# A minibinder for bacterial 6-phosphogluconate phosphatase

Target, 6-phosphogluconate phosphatase: MIDRCLIFDLDGTLVDSEPLCSQAFLDLLPEINLPLSELMKRFRGRKLSGILADIESILERSLPDSFERDYRARVDQLFKTELEAFPGVIAALSEISAPMCIASSGPKAKIESALEKTGLKSFFGSRIFSSYEAGIWKPDPGLFLHAAQVMQFSPERCVVVEDSEVGICAAKTAGMSVLMFCDQPDHEATAETFGSYRQLPRVLSSMPSKP

Starting binder, 66 residues: SDDDEERSALWLRLHLLSKLPDTPRVQRRIRRVARRLMRFYRGDPERRRLYKRFFRRRFGIDEDFD

The site comprised target helices and loops between Ala134 and Gly175. From the binder's first helix, Ser8 and Leu12 rested on target Pro139, while Trp11, Leu14 and His15 together covered target Pro141, Cys169, Lys172 and Thr173. The third helix ran from target Ala134 past Leu145 to Ala174. Binder Trp11, Tyr41 and Tyr51 each hydrogen-bonded to target Asp140.

All structures and outcomes described here were computed, and none was measured in an experiment. Each step made one replacement in the parent, the best binder up to that point.

## His15Glu

His15Glu, in the first helix, left predicted binding about the same and was not kept. Histidine had packed against target Cys169 and Lys172, and glutamate did likewise while also reaching Thr173. A negative charge beside the target's lysine brought no evident advantage.

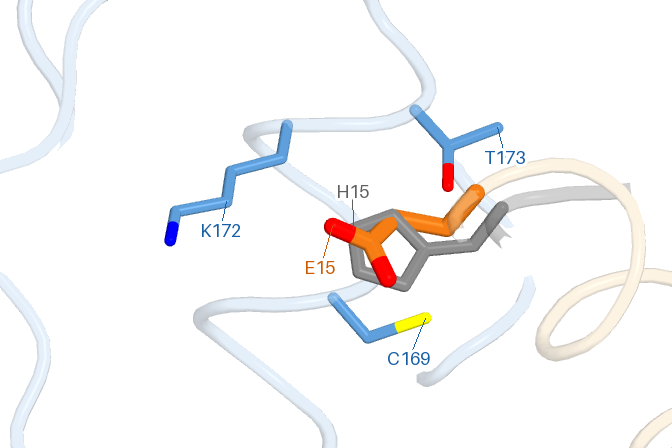
His15Glu, with the old side chain in gray, the new one in orange, and target Cys169, Lys172 and Thr173 in blue. Dashes in these pictures mark polar contacts in a single prediction; some don't hold up in repeat predictions, and the text doesn't count them.

## Arg58Met

Arg58Met, in the third helix, was predicted to diminish binding. Arginine had only grazed the target from Lys172 to Gly175, and the variant could not be placed reliably. Such light contacts did not explain the loss, and arginine stayed.

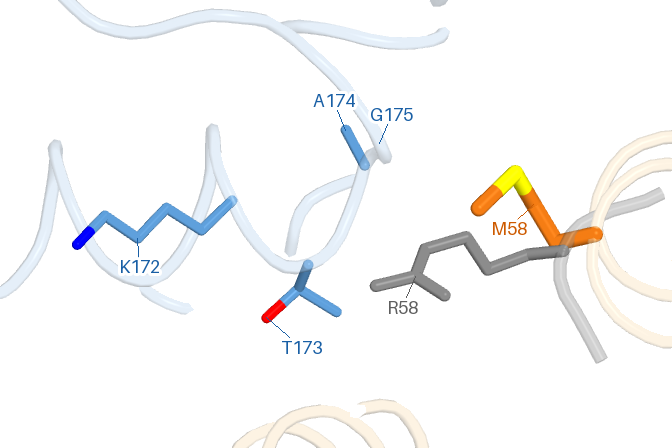
Arg58Met beside target Lys172, Thr173, Ala174 and Gly175.

## Leu12Ile

A predicted boost in binding made Leu12Ile part of the parent. Leucine, in the first helix, had touched target Pro139 and Cys169, whereas isoleucine met only Pro139. Elsewhere, binder Arg58 gained a hydrogen bond to the backbone of target Thr173. Isoleucine branches closer to the main chain, and that shape may have let the binder settle differently.

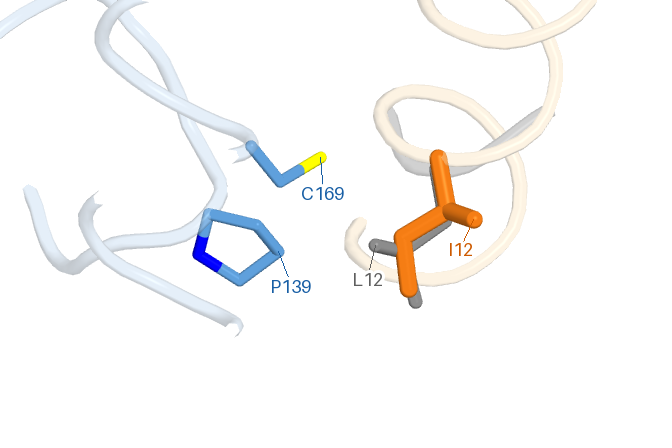
Leu12Ile with target Pro139 and Cys169.

## Lys52Arg

Lys52Arg made no appreciable difference to modelled binding, so lysine remained. Neither side chain held a lasting contact with the target from this third-helix position, and the positive charge was conserved.

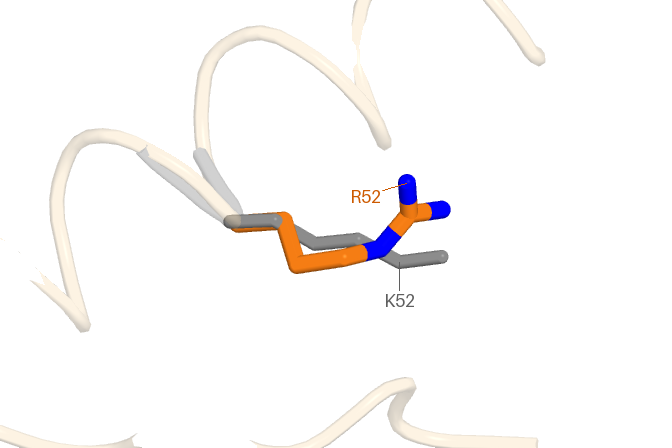
Lys52Arg, with no target residue near enough to draw.

## His15Pro

Binding was predicted to diminish with His15Pro, which was discarded. Proline touched target Thr173 in place of Cys169 and Lys172. Binder Ile12 picked up target Cys169, but binder Arg47 lost its hydrogen bond to the backbone of target Ala134. Since glutamate had been tolerated, a likely cause was strain in the first helix: proline lacks the amide hydrogen that helical bonding requires.

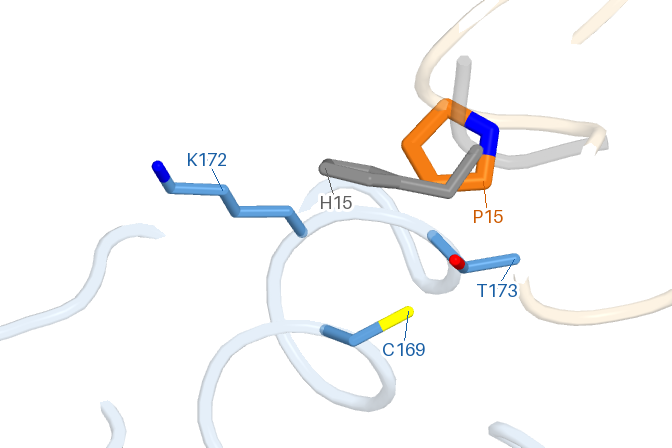
His15Pro near target Cys169, Lys172 and Thr173.

## Tyr51Ile

Tyr51Ile was predicted to diminish binding sharply, and the parent stood. From the third helix, tyrosine had hydrogen-bonded to target Asp140 and lain against Gly142 and Leu145. The variant's position on the target was uncertain, but isoleucine has neither the hydroxyl nor the flat ring that probably suited this spot.

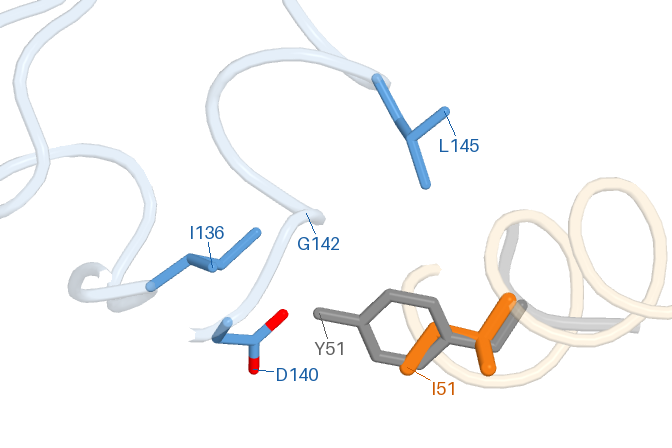
Tyr51Ile laid onto the parent's pose, with target Ile136, Asp140, Gly142 and Leu145.

## Arg58Lys

Arg58Lys diminished predicted binding and was dropped. In this parent, arginine hydrogen-bonded to the backbone of target Thr173 and leaned on Gly175. No dependable arrangement emerged for the lysine variant. With methionine also disfavored, the result suggested that the broad, hydrogen-donating guanidinium group offered something beyond a long chain or a positive charge.

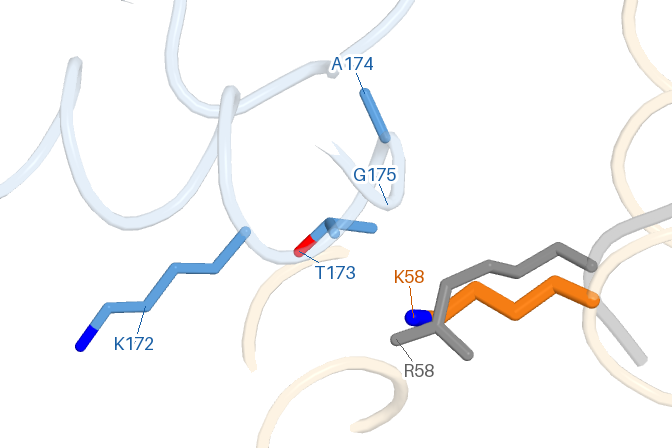
Arg58Lys alongside target Lys172, Thr173, Ala174 and Gly175.

## Lys19Gln

Lys19Gln was predicted to boost binding greatly and was carried forward. Neither residue at this first-helix position contacted the target consistently, although binder Arg58 gained a hydrogen bond to the backbone of target Lys172. Removing a positive charge from a binder rich in arginine may have eased repulsion, but the contacts did not establish why the gain was so large.

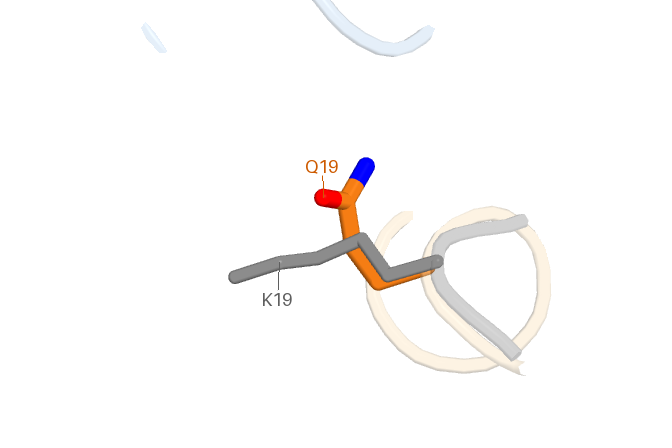
Lys19Gln, with no target residue within drawing range.

## Leu50Asn

With Leu50Asn, computed binding was essentially unchanged, and leucine was retained. Asparagine gave up this third-helix position's packing against target Leu145, and a salt bridge between binder Arg57 and target Glu156 also disappeared. New packing may have compensated: binder Trp11 met target Pro139 and Thr173, and binder Ile12 met target Cys169.

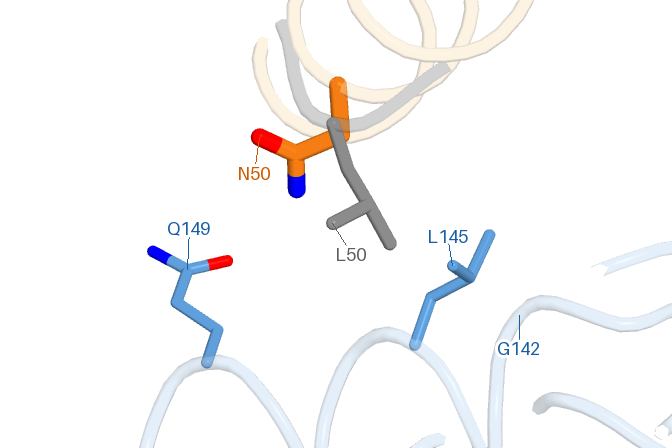
Leu50Asn with target Gly142, Leu145 and Gln149.

## Phe54Asp

Phe54Asp greatly diminished predicted binding and was rejected. The phenylalanine ring had extended from the third helix onto target Leu145, Thr173 and Ala174. The variant had no trustworthy placement, but a short, charged aspartate would plausibly leave this largely nonpolar patch uncovered and be costly to remove from water.

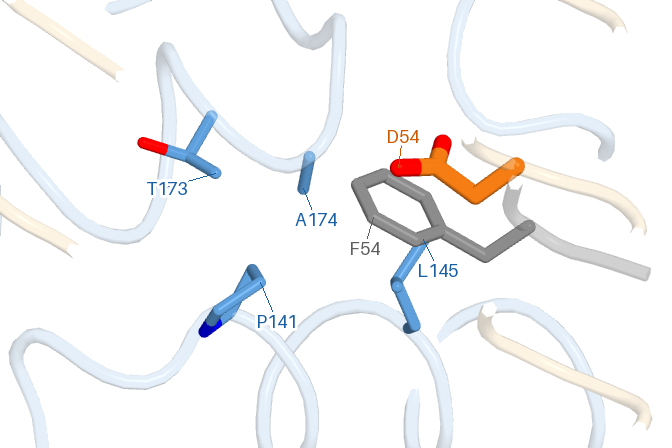
Phe54Asp among target Pro141, Leu145, Thr173 and Ala174.

## Tyr51Met

Tyr51Met was expected to diminish binding severely, so tyrosine stayed. The parent's ring had rested on target Gly142 with a hydrogen bond to Asp140, while the variant's contacts could not be assigned with confidence. Flexible methionine and branched isoleucine had now both fared badly, implying that hydrophobic bulk could not substitute for a ring bearing a hydroxyl.

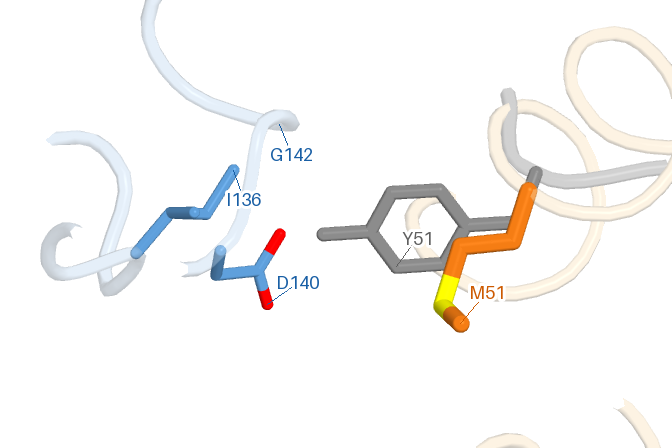
Tyr51Met near target Ile136, Asp140 and Gly142.

## Arg47Lys

Arg47Lys, in the third helix, was predicted to boost binding and entered the parent. Like arginine, lysine hydrogen-bonded to the backbone of target Ala134 and Gly135 and packed against Ile136. Binder Trp11 also gained contact with target Thr173. The shorter side chain may have allowed better seating, though its own contacts did not explain the gain.

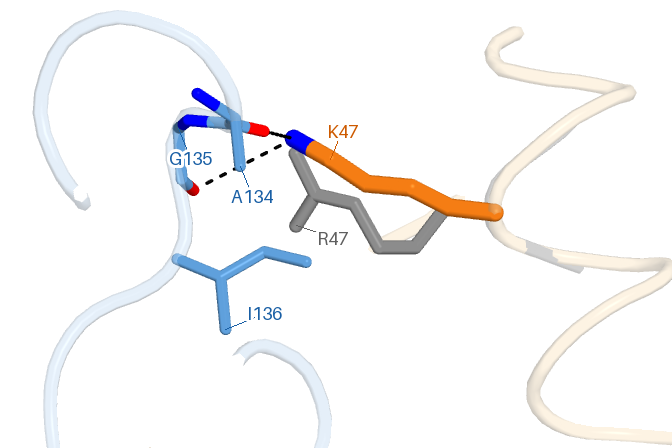
Arg47Lys beside target Ala134, Gly135 and Ile136.

## Trp11His

Modelled binding diminished with Trp11His, and this first-helix replacement was set aside. Histidine preserved the hydrogen bond to target Asp140 and the packing against Asp140 and Pro141, but no longer reached Thr173. A new hydrogen bond from binder His15 to that threonine did not make up the difference. Tryptophan's larger surface therefore appeared to matter.

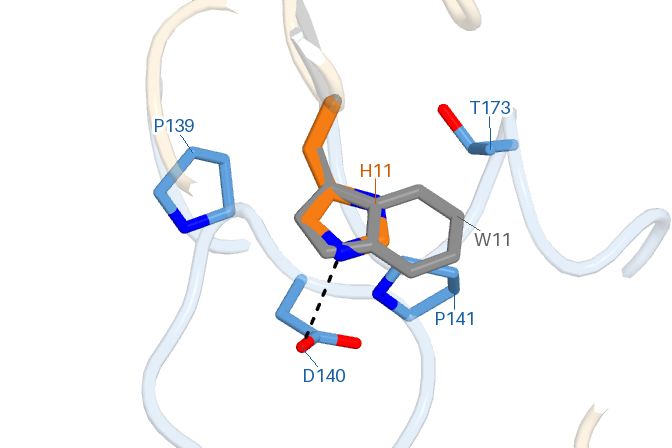
Trp11His with target Pro139, Asp140, Pro141 and Thr173.

## Arg58Phe

Arg58Phe was predicted to diminish binding steeply and went no further. The ring packed against target Pro155, Glu156 and Gly175 but could not reproduce arginine's hydrogen bonds to the backbone of Lys172 and Thr173. Binder Leu14 and Phe54 lost contact with target Thr173 and Ala174, respectively, although binder Lys47 gained packing against target Gly135. As with methionine and lysine, the missing guanidinium group was a likely cause.

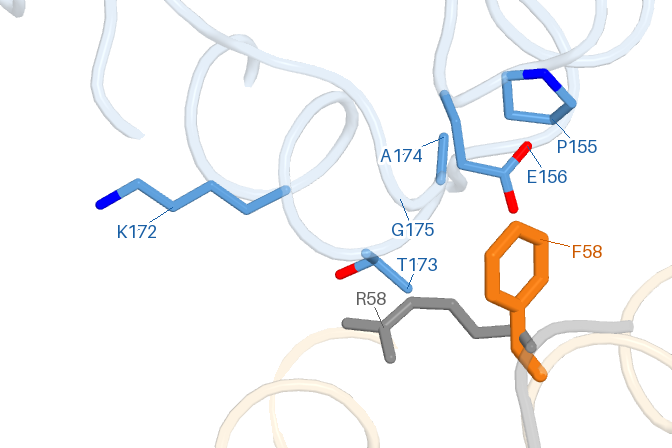
Arg58Phe with target Pro155, Glu156 and Lys172 through Gly175.

## Arg57Thr

Predicted binding held roughly steady with Arg57Thr, which was not adopted. Arginine had reached from the third helix to form a salt bridge with target Glu156, whereas threonine made no persistent contact. The bridge apparently contributed little, as is common for ion pairs that compete with water.

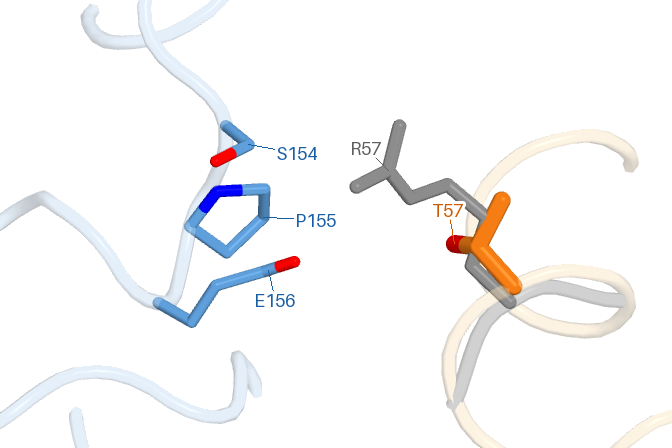
Arg57Thr near target Ser154, Pro155 and Glu156.

## His15Leu

His15Leu was about neutral for predicted binding, leaving the parent in place. Leucine packed against target Cys169 and Lys172 as histidine had, although binder Leu14 lost touch with target Thr173. The position did not seem to need a polar group.

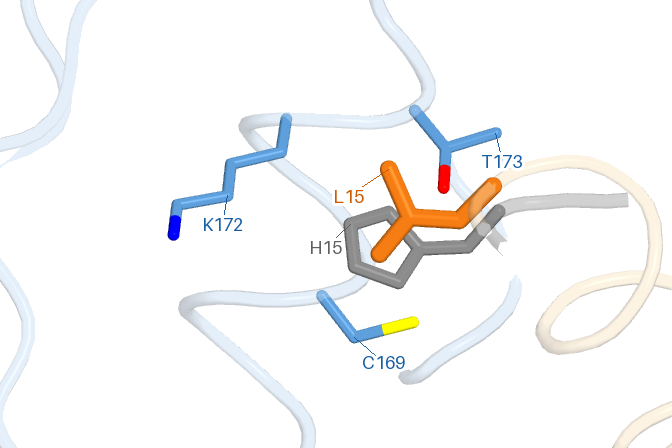
His15Leu beside target Cys169, Lys172 and Thr173.

## His15Tyr

His15Tyr was predicted neither to boost nor to diminish binding noticeably, and histidine was kept. The larger ring met the same target residues, Cys169 and Lys172. This supported the inference that varied side chains could serve here, provided they suited a helix.

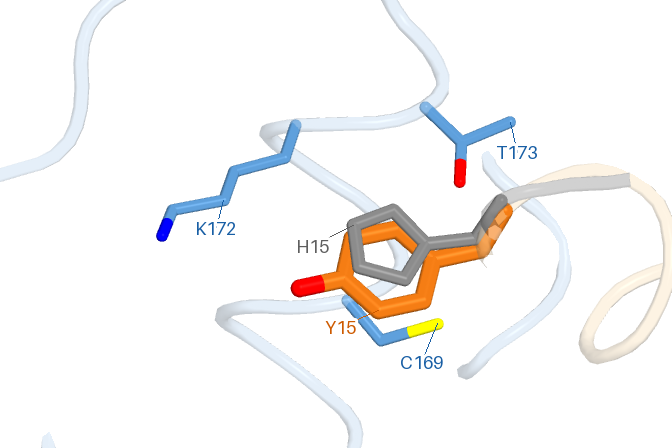
His15Tyr with target Cys169, Lys172 and Thr173.

## Leu14Tyr

Leu14Tyr, in the first helix, diminished expected binding and was not retained. Both side chains touched target Thr173. Binder His15 gained a hydrogen bond to that threonine, while binder Arg58 lost its packing against target Gly175. The bulkier ring may have disturbed the fit around this end of the target helix.

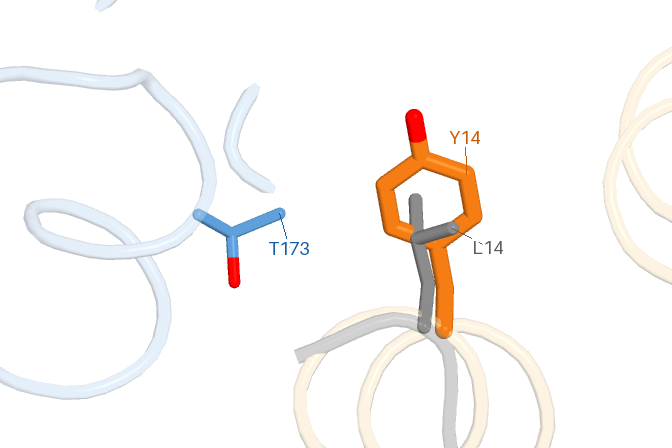
Leu14Tyr next to target Thr173.

## Leu12Ile/Lys19Gln/Arg47Lys

The best design overall carried Leu12Ile/Lys19Gln/Arg47Lys. Together, these replacements were predicted to boost binding greatly over the start, and the interface was modelled with confidence.

Final binder: SDDDEERSALWIRLHLLSQLPDTPRVQRRIRRVARRLMRFYRGDPEKRRLYKRFFRRRFGIDEDFD

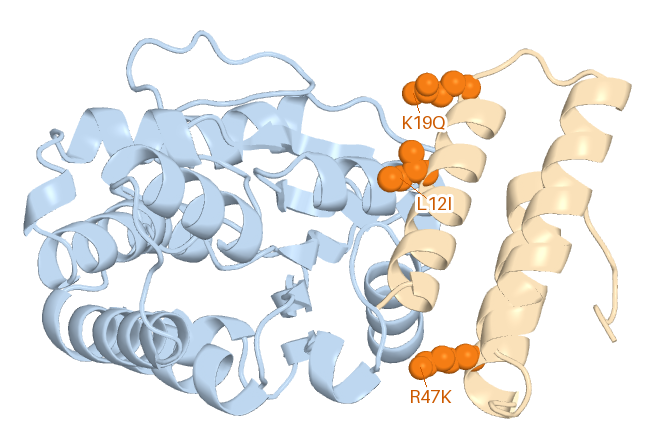
The final complex, with the target in pale blue, the binder in pale orange and the Leu12Ile/Lys19Gln/Arg47Lys side chains as orange spheres.

## What the target wanted from a binder

The predictions favored an aromatic core on the binder. Trp11 and Tyr51 combined ring packing with hydrogen bonds to target Asp140, and Phe54 covered target Leu145, Thr173 and Ala174. Beside this core, binder position 58 preferred arginine, probably for its hydrogen bonds to the backbone of target Lys172 and Thr173. Binder Ser8 and Tyr41 also contacted the target but were never varied.

Elsewhere on the binder, the predictions preferred isoleucine to leucine at 12, lysine to arginine at 47, and leucine to tyrosine at 14. Glutamine was strongly favored over lysine at 19, despite making no lasting target contact. Binder positions 50, 52 and 57 each tolerated the replacement tried, and 15 accepted glutamate, leucine or tyrosine.

For predicted binding, the binder replacements most worth avoiding were isoleucine or methionine at 51, aspartate at 54 and phenylalanine at 58. Histidine at 11, tyrosine at 14, proline at 15, and methionine or lysine at 58 were also disfavored.